Q: The target is a DUF1844 domain-containing protein from an Acidobacteriota bacterium.

Target sequence: MSHPTWHELYNAALIEFDLAKLPERVEATCQAIHQHRVQKGHTLSAEERKELDDALRVLFTLMQRAA

Starting nanobody, numbered sequentially along the chain: QVQLQESGGGLVQAGGSLTLSCAVSGLTSSTYAVGWFRQAPGKEREFVAAIIWSVDYPYYTDSVKGRFTISRDNAKNTVFLQMNSLKPEDTAVYYCAAKLLGPSPNPEREENYDYWGQGTQVTVSS

Computed backbone of the complex, before any changes:
């Protein structure tokens, strides 16, 4: 069984309607994004870096609606 | 099945304002984003703005930031593009499009959009 990509975790967080579960999904996605940055290191393109930064901003906004 | 219908296009003087509307039907929990693209004569279609559906988070291309605002109504079935300080280079056919959840979260790439409207003409005269 393969582990989910950060894209898959991101999609799961965006459709999570149970607000009690949302922090866990967002945390898992943030951890996957961090691990992706570490794994890629200096090979991340500017476009890919923007994509990861934008995803984090969306997740932050998503968490704010839970408050 | 997602369907989109644009309205609100027309002729406006430079410096003026116009609001485009996109009526969206058939939305599901798999809808990721609704956005606007535009195509000027002789040019490729380009990204203008998008809203991430679950959180109402907006994206804008650089040339429209501060001038255009994307939003949607309380029922979340209509997306608006408020266009202020219009310039002749904003003249184009404007298309509304919907993107489903998928492997790329980038709402700026038109190839990732699954459903398209027919377009509405915006003409900005000097």
């Amino acid at each position: 069984m393969s582990h989910p990509t950060w894209h898959e975790l991101y999609n799961a967080a965006l459709i999570e309607f149970d607000l009690a579960k949302l922090p866990e999904r967002v945390e898992a996605t943030c951890q996957a994004i961090h691990q992706h940055r570490v794994q890629k290191g200096h090979t991340l393109s500017a476009e890919e870096r923007k994509e990861l930064d934008d995803a984090l901003r969306v997740l932050f906004t998503l968490m704010q609606r839970a408050a | 099945q997602v369907q989109l219908q644009e309205s609100g296009g027309g002729l406006v003087q430079a410096g003026g304002s116009l609001t485009l509307s996109c009526a969206v039907s058939g939305l599901t929990s798999s809808t990721y984003a609704v956005g606007w693209f535009r195509q000027a004569p002789g040019k490729e279609r380009e990204f203008v703005a998008a809203i991430i559906w679950s959180v109402d988070y907006p994206y804008y291309t650089d040339s429209v930031k501060g001038r255009f605002t994307i939003s949607r109504d309380n029922a979340k079935n209509t997306v608006f593009l408020q266009m202020n300080s219009l310039k002749p280079e904003d003249t184009a056919v404007y298309y509304c499009a919907a993107k489903l959840l998928g492997p790329s979260p980038n709402p700026e790439r038109e190839e990732n959009y699954d459903y398209w409207g027919q377009g509405t003409q915006v003409t900005v005269s000097s």

A: All structures and binding effects described here are computed predictions, not laboratory measurements.

Q: In the binder's CDR3, the Gly102 backbone hydrogen-bonds to target Asn11. What does G102S do?

A: It is expected to reduce affinity, so the starting design remains the parent. No reliable binding pose emerges. The loop may need glycine's small size or backbone freedom here.

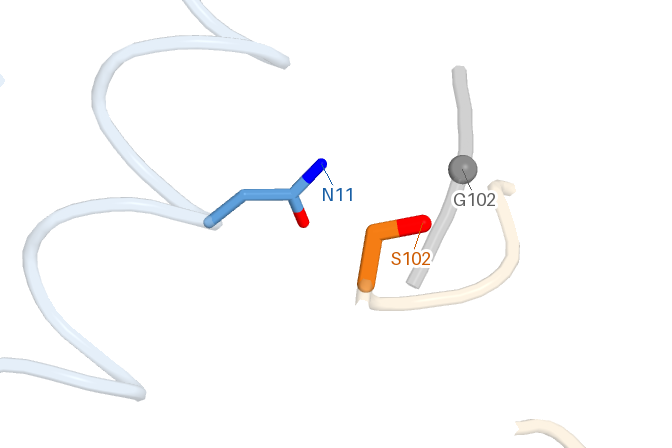
G102S near target Asn11, overlaid on the parent's pose, with old side chains gray, new ones orange and target residues blue. The close-ups each come from a single predicted structure, whose polar contacts are dashed; the text goes by what most predictions agree on, which may be fewer bonds.

Q: Binder Tyr32, in CDR1, hydrogen-bonds to target Tyr10 and lies against Tyr10 and Leu14. What about Y32R?

A: Reduced affinity is expected, and the parent stays. The model cannot place this variant with confidence. A flexible, charged arginine is probably a poor substitute for a ring on this largely nonpolar patch.

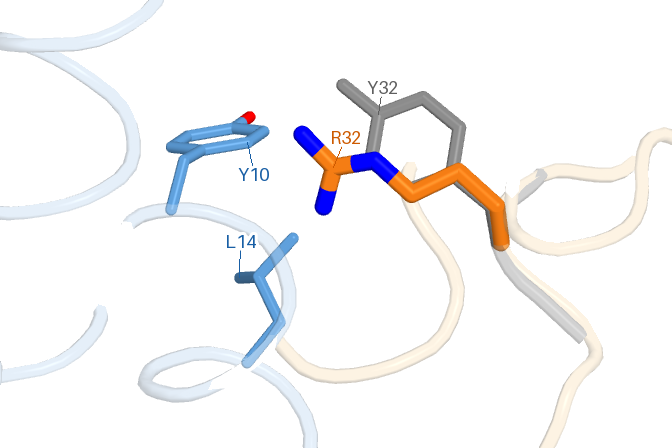
Y32R overlaid on the parent's pose, beside target Tyr10 and Leu14.

Q: How does T31I/I52V/S54R/D56G fare? In CDR2, Ile52 rests on target Val58, and Ser54 grazes target Leu14 and Arg65. Binder Thr31 and Asp56 make no lasting contact.

A: It is expected to enhance affinity greatly and becomes the parent. Arg54 hydrogen-bonds to the target backbone at Ala13, Leu14 and Glu16, and packs against Leu14, Phe17 and Leu62. Val52 keeps the Val58 contact, Gly56 skims Arg65, and Ile31 has no stable partner. Arginine's long stem and hydrogen-bonding tip seem well suited to this helix end, though the four mutations share the credit.

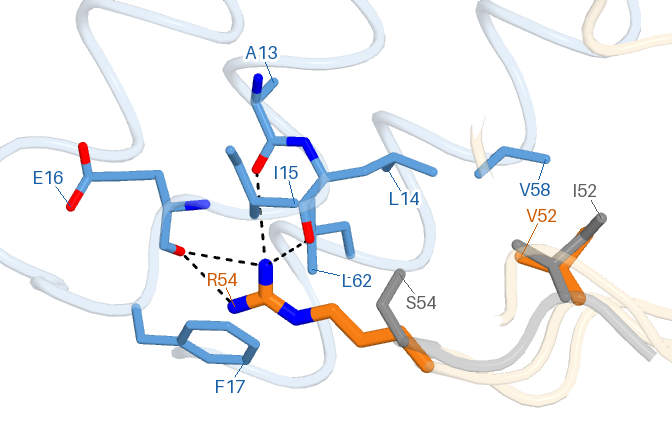
S54R and I52V with target Ala13 through Phe17, Val58 and Leu62.

Q: The backbone of binder Pro103 hydrogen-bonds to target His7. What follows from P103G?

A: This mutation is expected to enhance affinity and is carried forward. The backbone bond now goes to target Asn11, although binder Arg54 loses its bond to Ala13 and binder Pro105 its contact with Glu51. Glycine adds flexibility and a backbone NH, which may let the loop settle more comfortably.

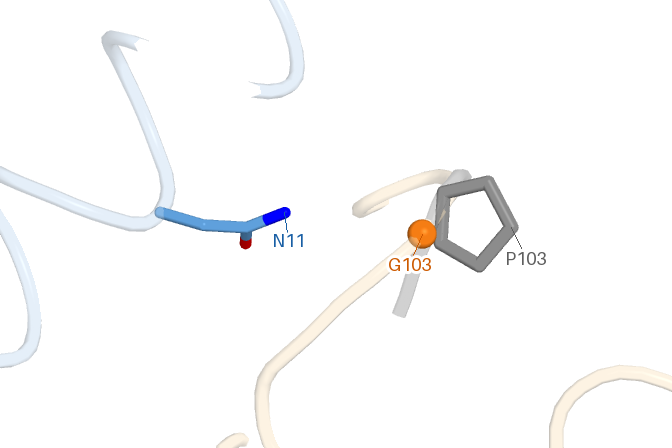
P103G beside target Asn11.

Q: Binder Leu101 now sits against target Ile15, while Ser104 brushes target His7 and Glu51. What happens with L101F/S104G?

A: A large reduction in affinity is expected, with no dependable pose, so the parent is kept. A third consecutive glycine might leave CDR3 too loose, but this variant cannot separate the two mutations.

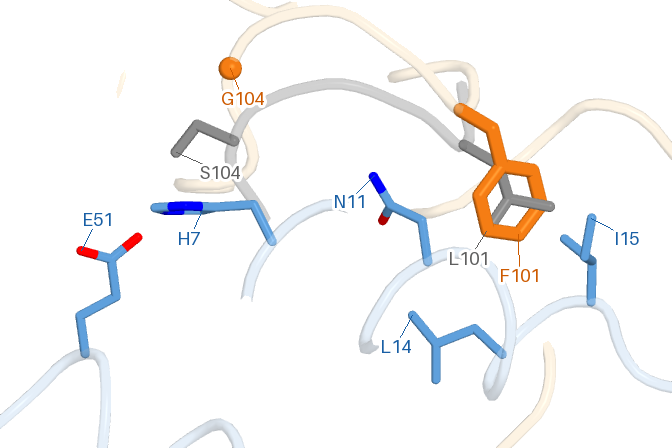
L101F and S104G with target His7, Asn11, Leu14, Ile15 and Glu51.

Q: And S104G alone, replacing the serine that brushes His7 and Glu51?

A: It is expected to reduce affinity and is dropped. Gly104 only grazes target His7, though binder Pro105 regains Glu51. Serine may help through its hydroxyl or by restraining the loop.

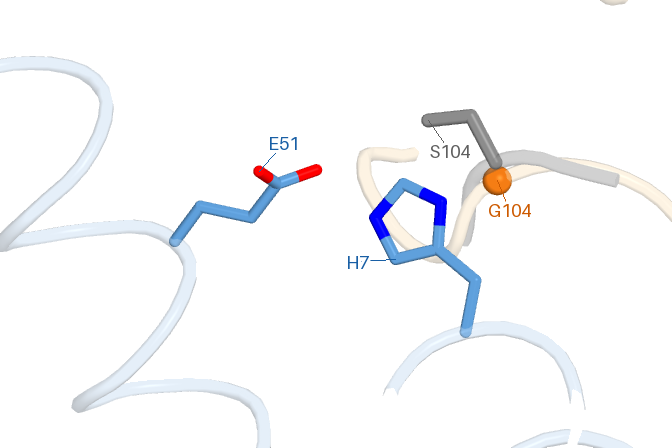
S104G with target His7 and Glu51.

Q: What about L101F/N112D? Leu101 touches target Ile15, and binder Asn112 has no regular partner.

A: Enhanced affinity is expected, making this the new parent. Phe101 covers both Leu14 and Ile15 of the target, while Asp112 makes no lasting contact. Binder Arg54 picks up packing with Leu14 as Tyr32 loses it, and binder Glu108 no longer sits close to the like-charged target Asp54. The broader ring plausibly fills the hydrophobic patch better, but Asp112 may also contribute.

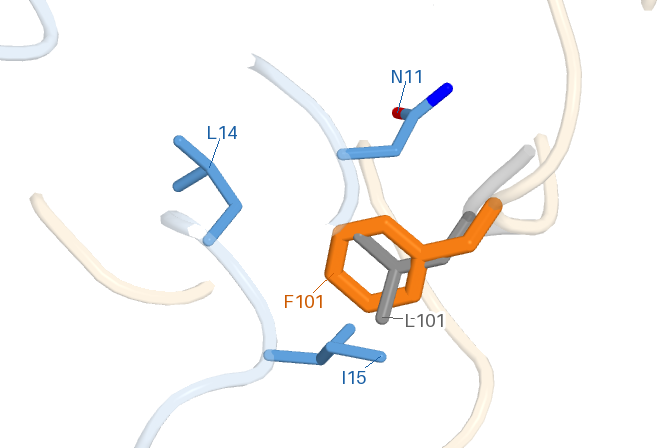
L101F with target Asn11, Leu14 and Ile15.

Q: Consider Y32W/V55I/Y57K/Y59K. Tyr32 bonds to target Tyr10, and Val55 touches Thr61 and Leu62, with a backbone bond to Arg65. Tyr57 bonds to target Asp54 and covers Asp54, Arg57 and Val58, while Tyr59 also leans on Asp54.

A: The variant is expected to reduce affinity sharply, and the parent stands. No trustworthy pose is found. Lysines might seem to suit target Asp54, but they remove two packing rings and put positive charge near target Arg57. Any of the four mutations could be responsible.

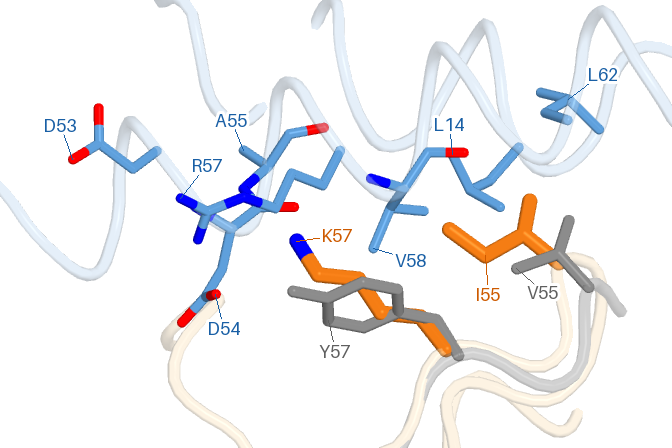
V55I and Y57K overlaid on the parent's pose, near target Asp54, Arg57, Val58 and Leu62.

Q: Binder Arg54 bonds to the backbone of target Leu14 and Glu16 and packs with Leu14, Phe17 and Leu62. What does R54I do?

A: Affinity is expected to fall steeply, so arginine stays. Ile54 makes only glancing contact with Leu14 and Leu62, and new packing by binder Tyr32 on Leu14 and Phe101 on Asn11 does not compensate. This single mutation suggests that the site needs reach and hydrogen-bond donors as well as hydrophobic bulk.

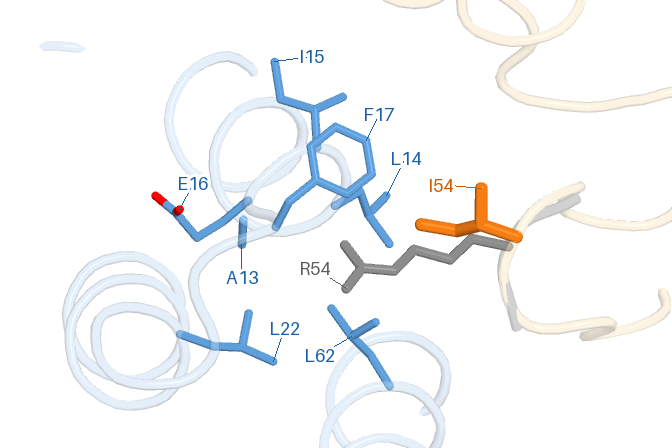
R54I with target Leu14, Glu16, Phe17 and Leu62.

Q: How about V52I/R54K/Y57F/F101V? Val52 touches target Val58, Arg54 holds the Leu14 and Glu16 backbone, Tyr57 bonds to Asp54, and Phe101 covers Leu14 and Ile15.

A: Together they are expected to reduce affinity, and none is kept. Lys54 retains both backbone bonds and adds one through its own backbone to Arg65, but packs only against Leu62. Phe57 loses target Asp54, Val101 touches Asn11 and Ile15, and Ile52 still meets Val58. Binder Glu108 also loses its salt bridge to target Lys50. These small losses probably add up, despite regained packing by binder Tyr32 and Pro105.

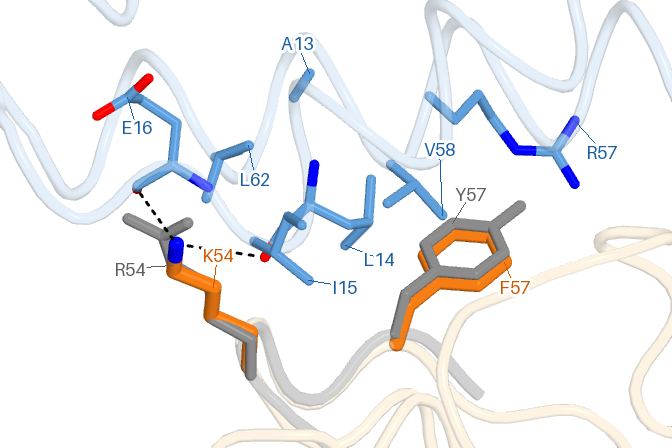
R54K and Y57F with target Leu14, Glu16, Arg57, Val58 and Leu62.

Q: Y32N/V52G changes the binder residues resting on target Tyr10 and Val58. What is the result?

A: A large drop in affinity is expected, and the parent is unchanged. The pose becomes uncertain, perhaps because shrinking both side chains leaves gaps against two target helices.

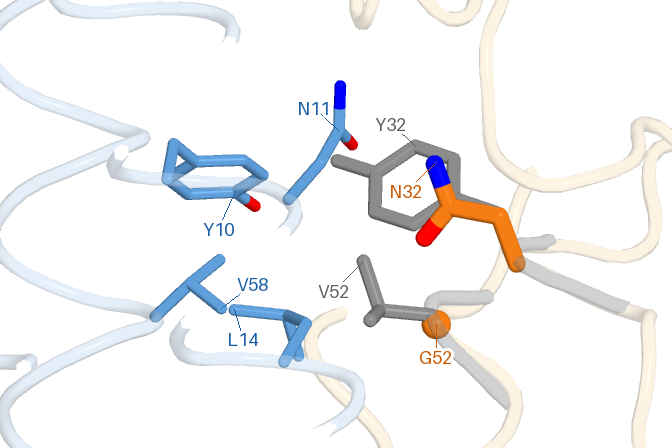
Y32N and V52G overlaid on the parent's pose, near target Tyr10 and Val58.

Q: And Y32W/V52T/V55D/Y59L? Tyr32 meets target Tyr10, Val52 meets Val58, Val55 meets Thr61, Leu62 and Arg65, and Tyr59 meets Asp54.

A: This set is expected to reduce affinity greatly and is discarded. It yields no convincing pose. Polar groups facing Val58 and Leu62 may be costly to bury, though the two ring replacements could matter as much.

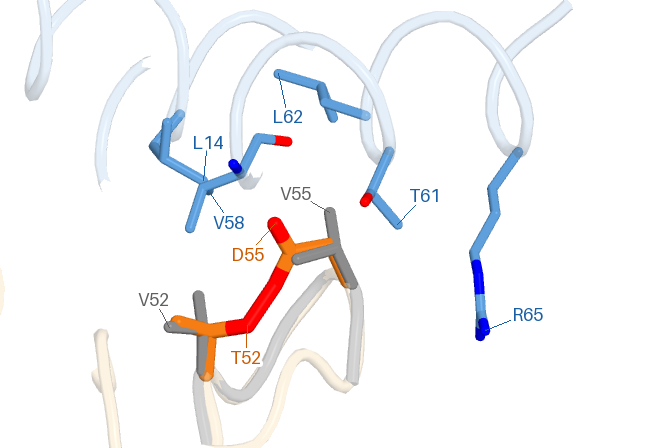
V55D and V52T overlaid on the parent's pose, near target Val58, Thr61, Leu62 and Arg65.

Q: Binder Pro105 nestles against target Trp6, His7 and Tyr10. What comes of P105R?

A: Much lower affinity is expected, so proline remains. The model finds no secure placement. Proline's compact ring likely fits this aromatic cluster and stiffens the loop in a way arginine cannot.

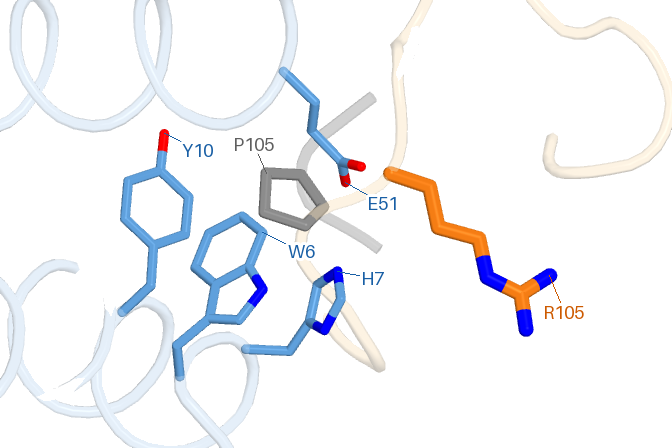
P105R with target Trp6, His7, Tyr10 and Glu51.

Q: What about Y32F/G103R, where Tyr32 bonds to target Tyr10 and the Gly103 backbone to Asn11?

A: The pair is expected to reduce affinity substantially, and the parent holds. With no reliable pose, the cause is unclear. Phenylalanine lacks the hydroxyl, and arginine may crowd the loop.

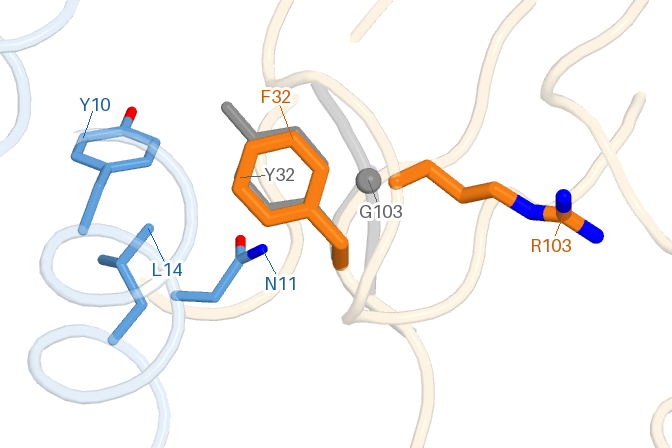
Y32F and G103R with target Tyr10, Asn11 and Leu14.

Q: How does R54V/Y59Q do? Arg54 bonds to the target's Leu14 and Glu16 backbone, and Tyr59 lies on target Asp54.

A: Affinity is expected to drop heavily, so neither mutation is adopted. No clear pose forms. Like isoleucine, valine cannot supply arginine's hydrogen bonds, and losing the Tyr59 ring may add to the cost.

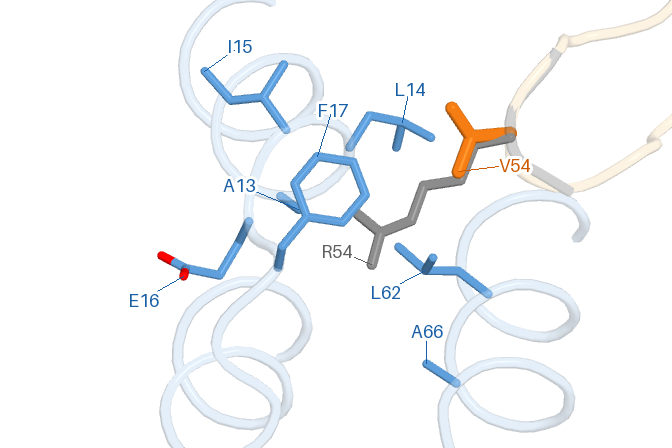
R54V overlaid on the parent's pose, near target Leu14, Glu16, Phe17 and Leu62.

Q: Take V52A/V55F/Y59S/F101L. Val52 contacts target Val58, Val55 contacts Thr61, Leu62 and Arg65, Tyr59 contacts Asp54, and Phe101 contacts Leu14 and Ile15.

A: Here a major reduction in affinity is expected, leaving the parent in place. The pose is unresolved. Three side chains shrink while one grows, which may spoil the fit of the two surfaces.

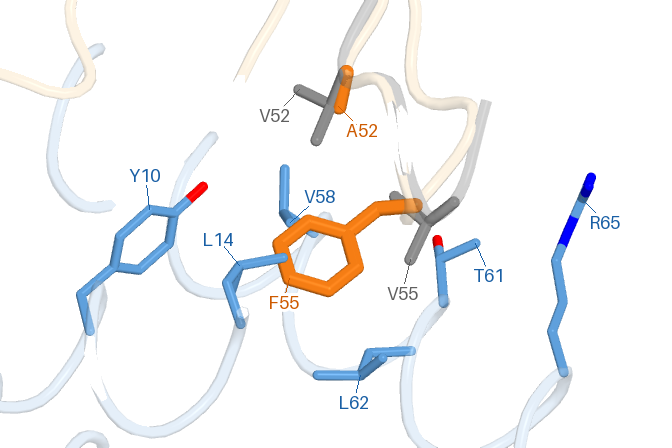
V55F and V52A overlaid on the parent's pose, near target Val58, Thr61, Leu62 and Arg65.

Q: What of V52L/F101Y/S104N/N106I? Val52 touches target Val58, and Phe101 touches Leu14 and Ile15. Ser104 now hydrogen-bonds to target Glu51, which binder Asn106 grazes.

A: It is expected to reduce affinity severely and is set aside. No credible pose results, so the contacts cannot explain why such mostly modest substitutions cost so much.

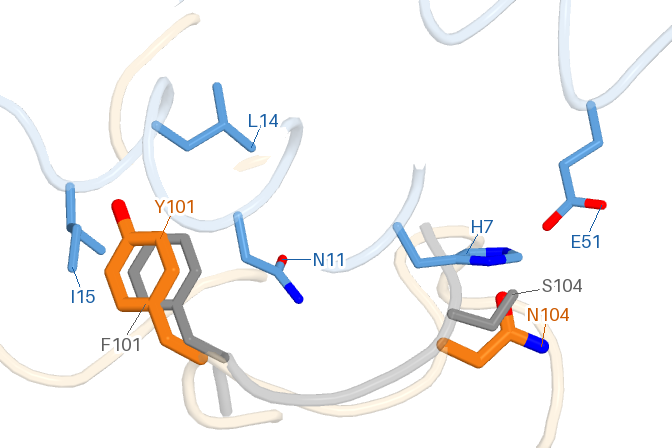
F101Y and S104N with target Leu14, Ile15 and Glu51.

Q: Which design comes out best?

A: The parent carrying T31I/I52V/S54R/D56G/L101F/P103G/N112D. It has a confidently modelled interface and is expected to bind far more tightly than the starting design.

Its sequence: QVQLQESGGGLVQAGGSLTLSCAVSGLTSSIYAVGWFRQAPGKEREFVAAIVWRVGYPYYTDSVKGRFTISRDNAKNTVFLQMNSLKPEDTAVYYCAAKLFGGSPNPEREEDYDYWGQGTQVTVSS

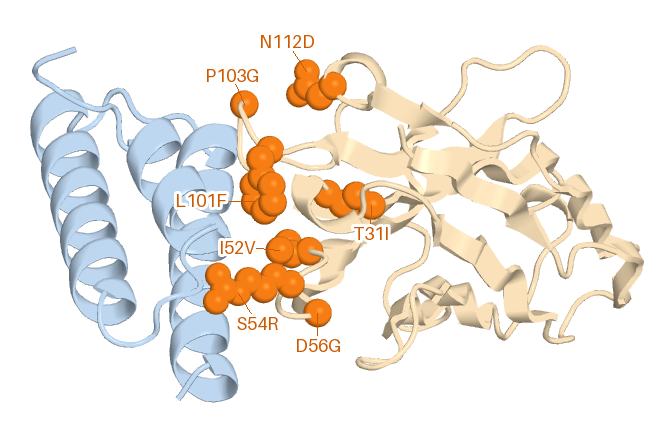
The whole final complex, with the target pale blue, the binder pale orange and side chains that differ from the start as orange spheres.

Q: What does this target want from a binder?

A: The predictions favor arginine at binder position 54, bonding to the target backbone at Leu14 and Glu16 while packing against Leu14, Phe17 and Leu62. They also favor Tyr32 on target Tyr10, Pro105 against Trp6, His7 and Tyr10, glycines at 102 and 103 near Asn11, and Ser104 by Glu51.

With less certainty, since these positions never change alone, they favor Phe101 over Leu14 and Ile15, valines at 52 and 55 against Val58 and Leu62, and tyrosines at 57 and 59 by target Asp54. Binder Glu108 adds a salt bridge to Lys50.

The predictions disfavor short hydrophobic residues at 54, arginine at 32 or 105, serine at 102, glycine at 104, and reshaping several packing residues at once.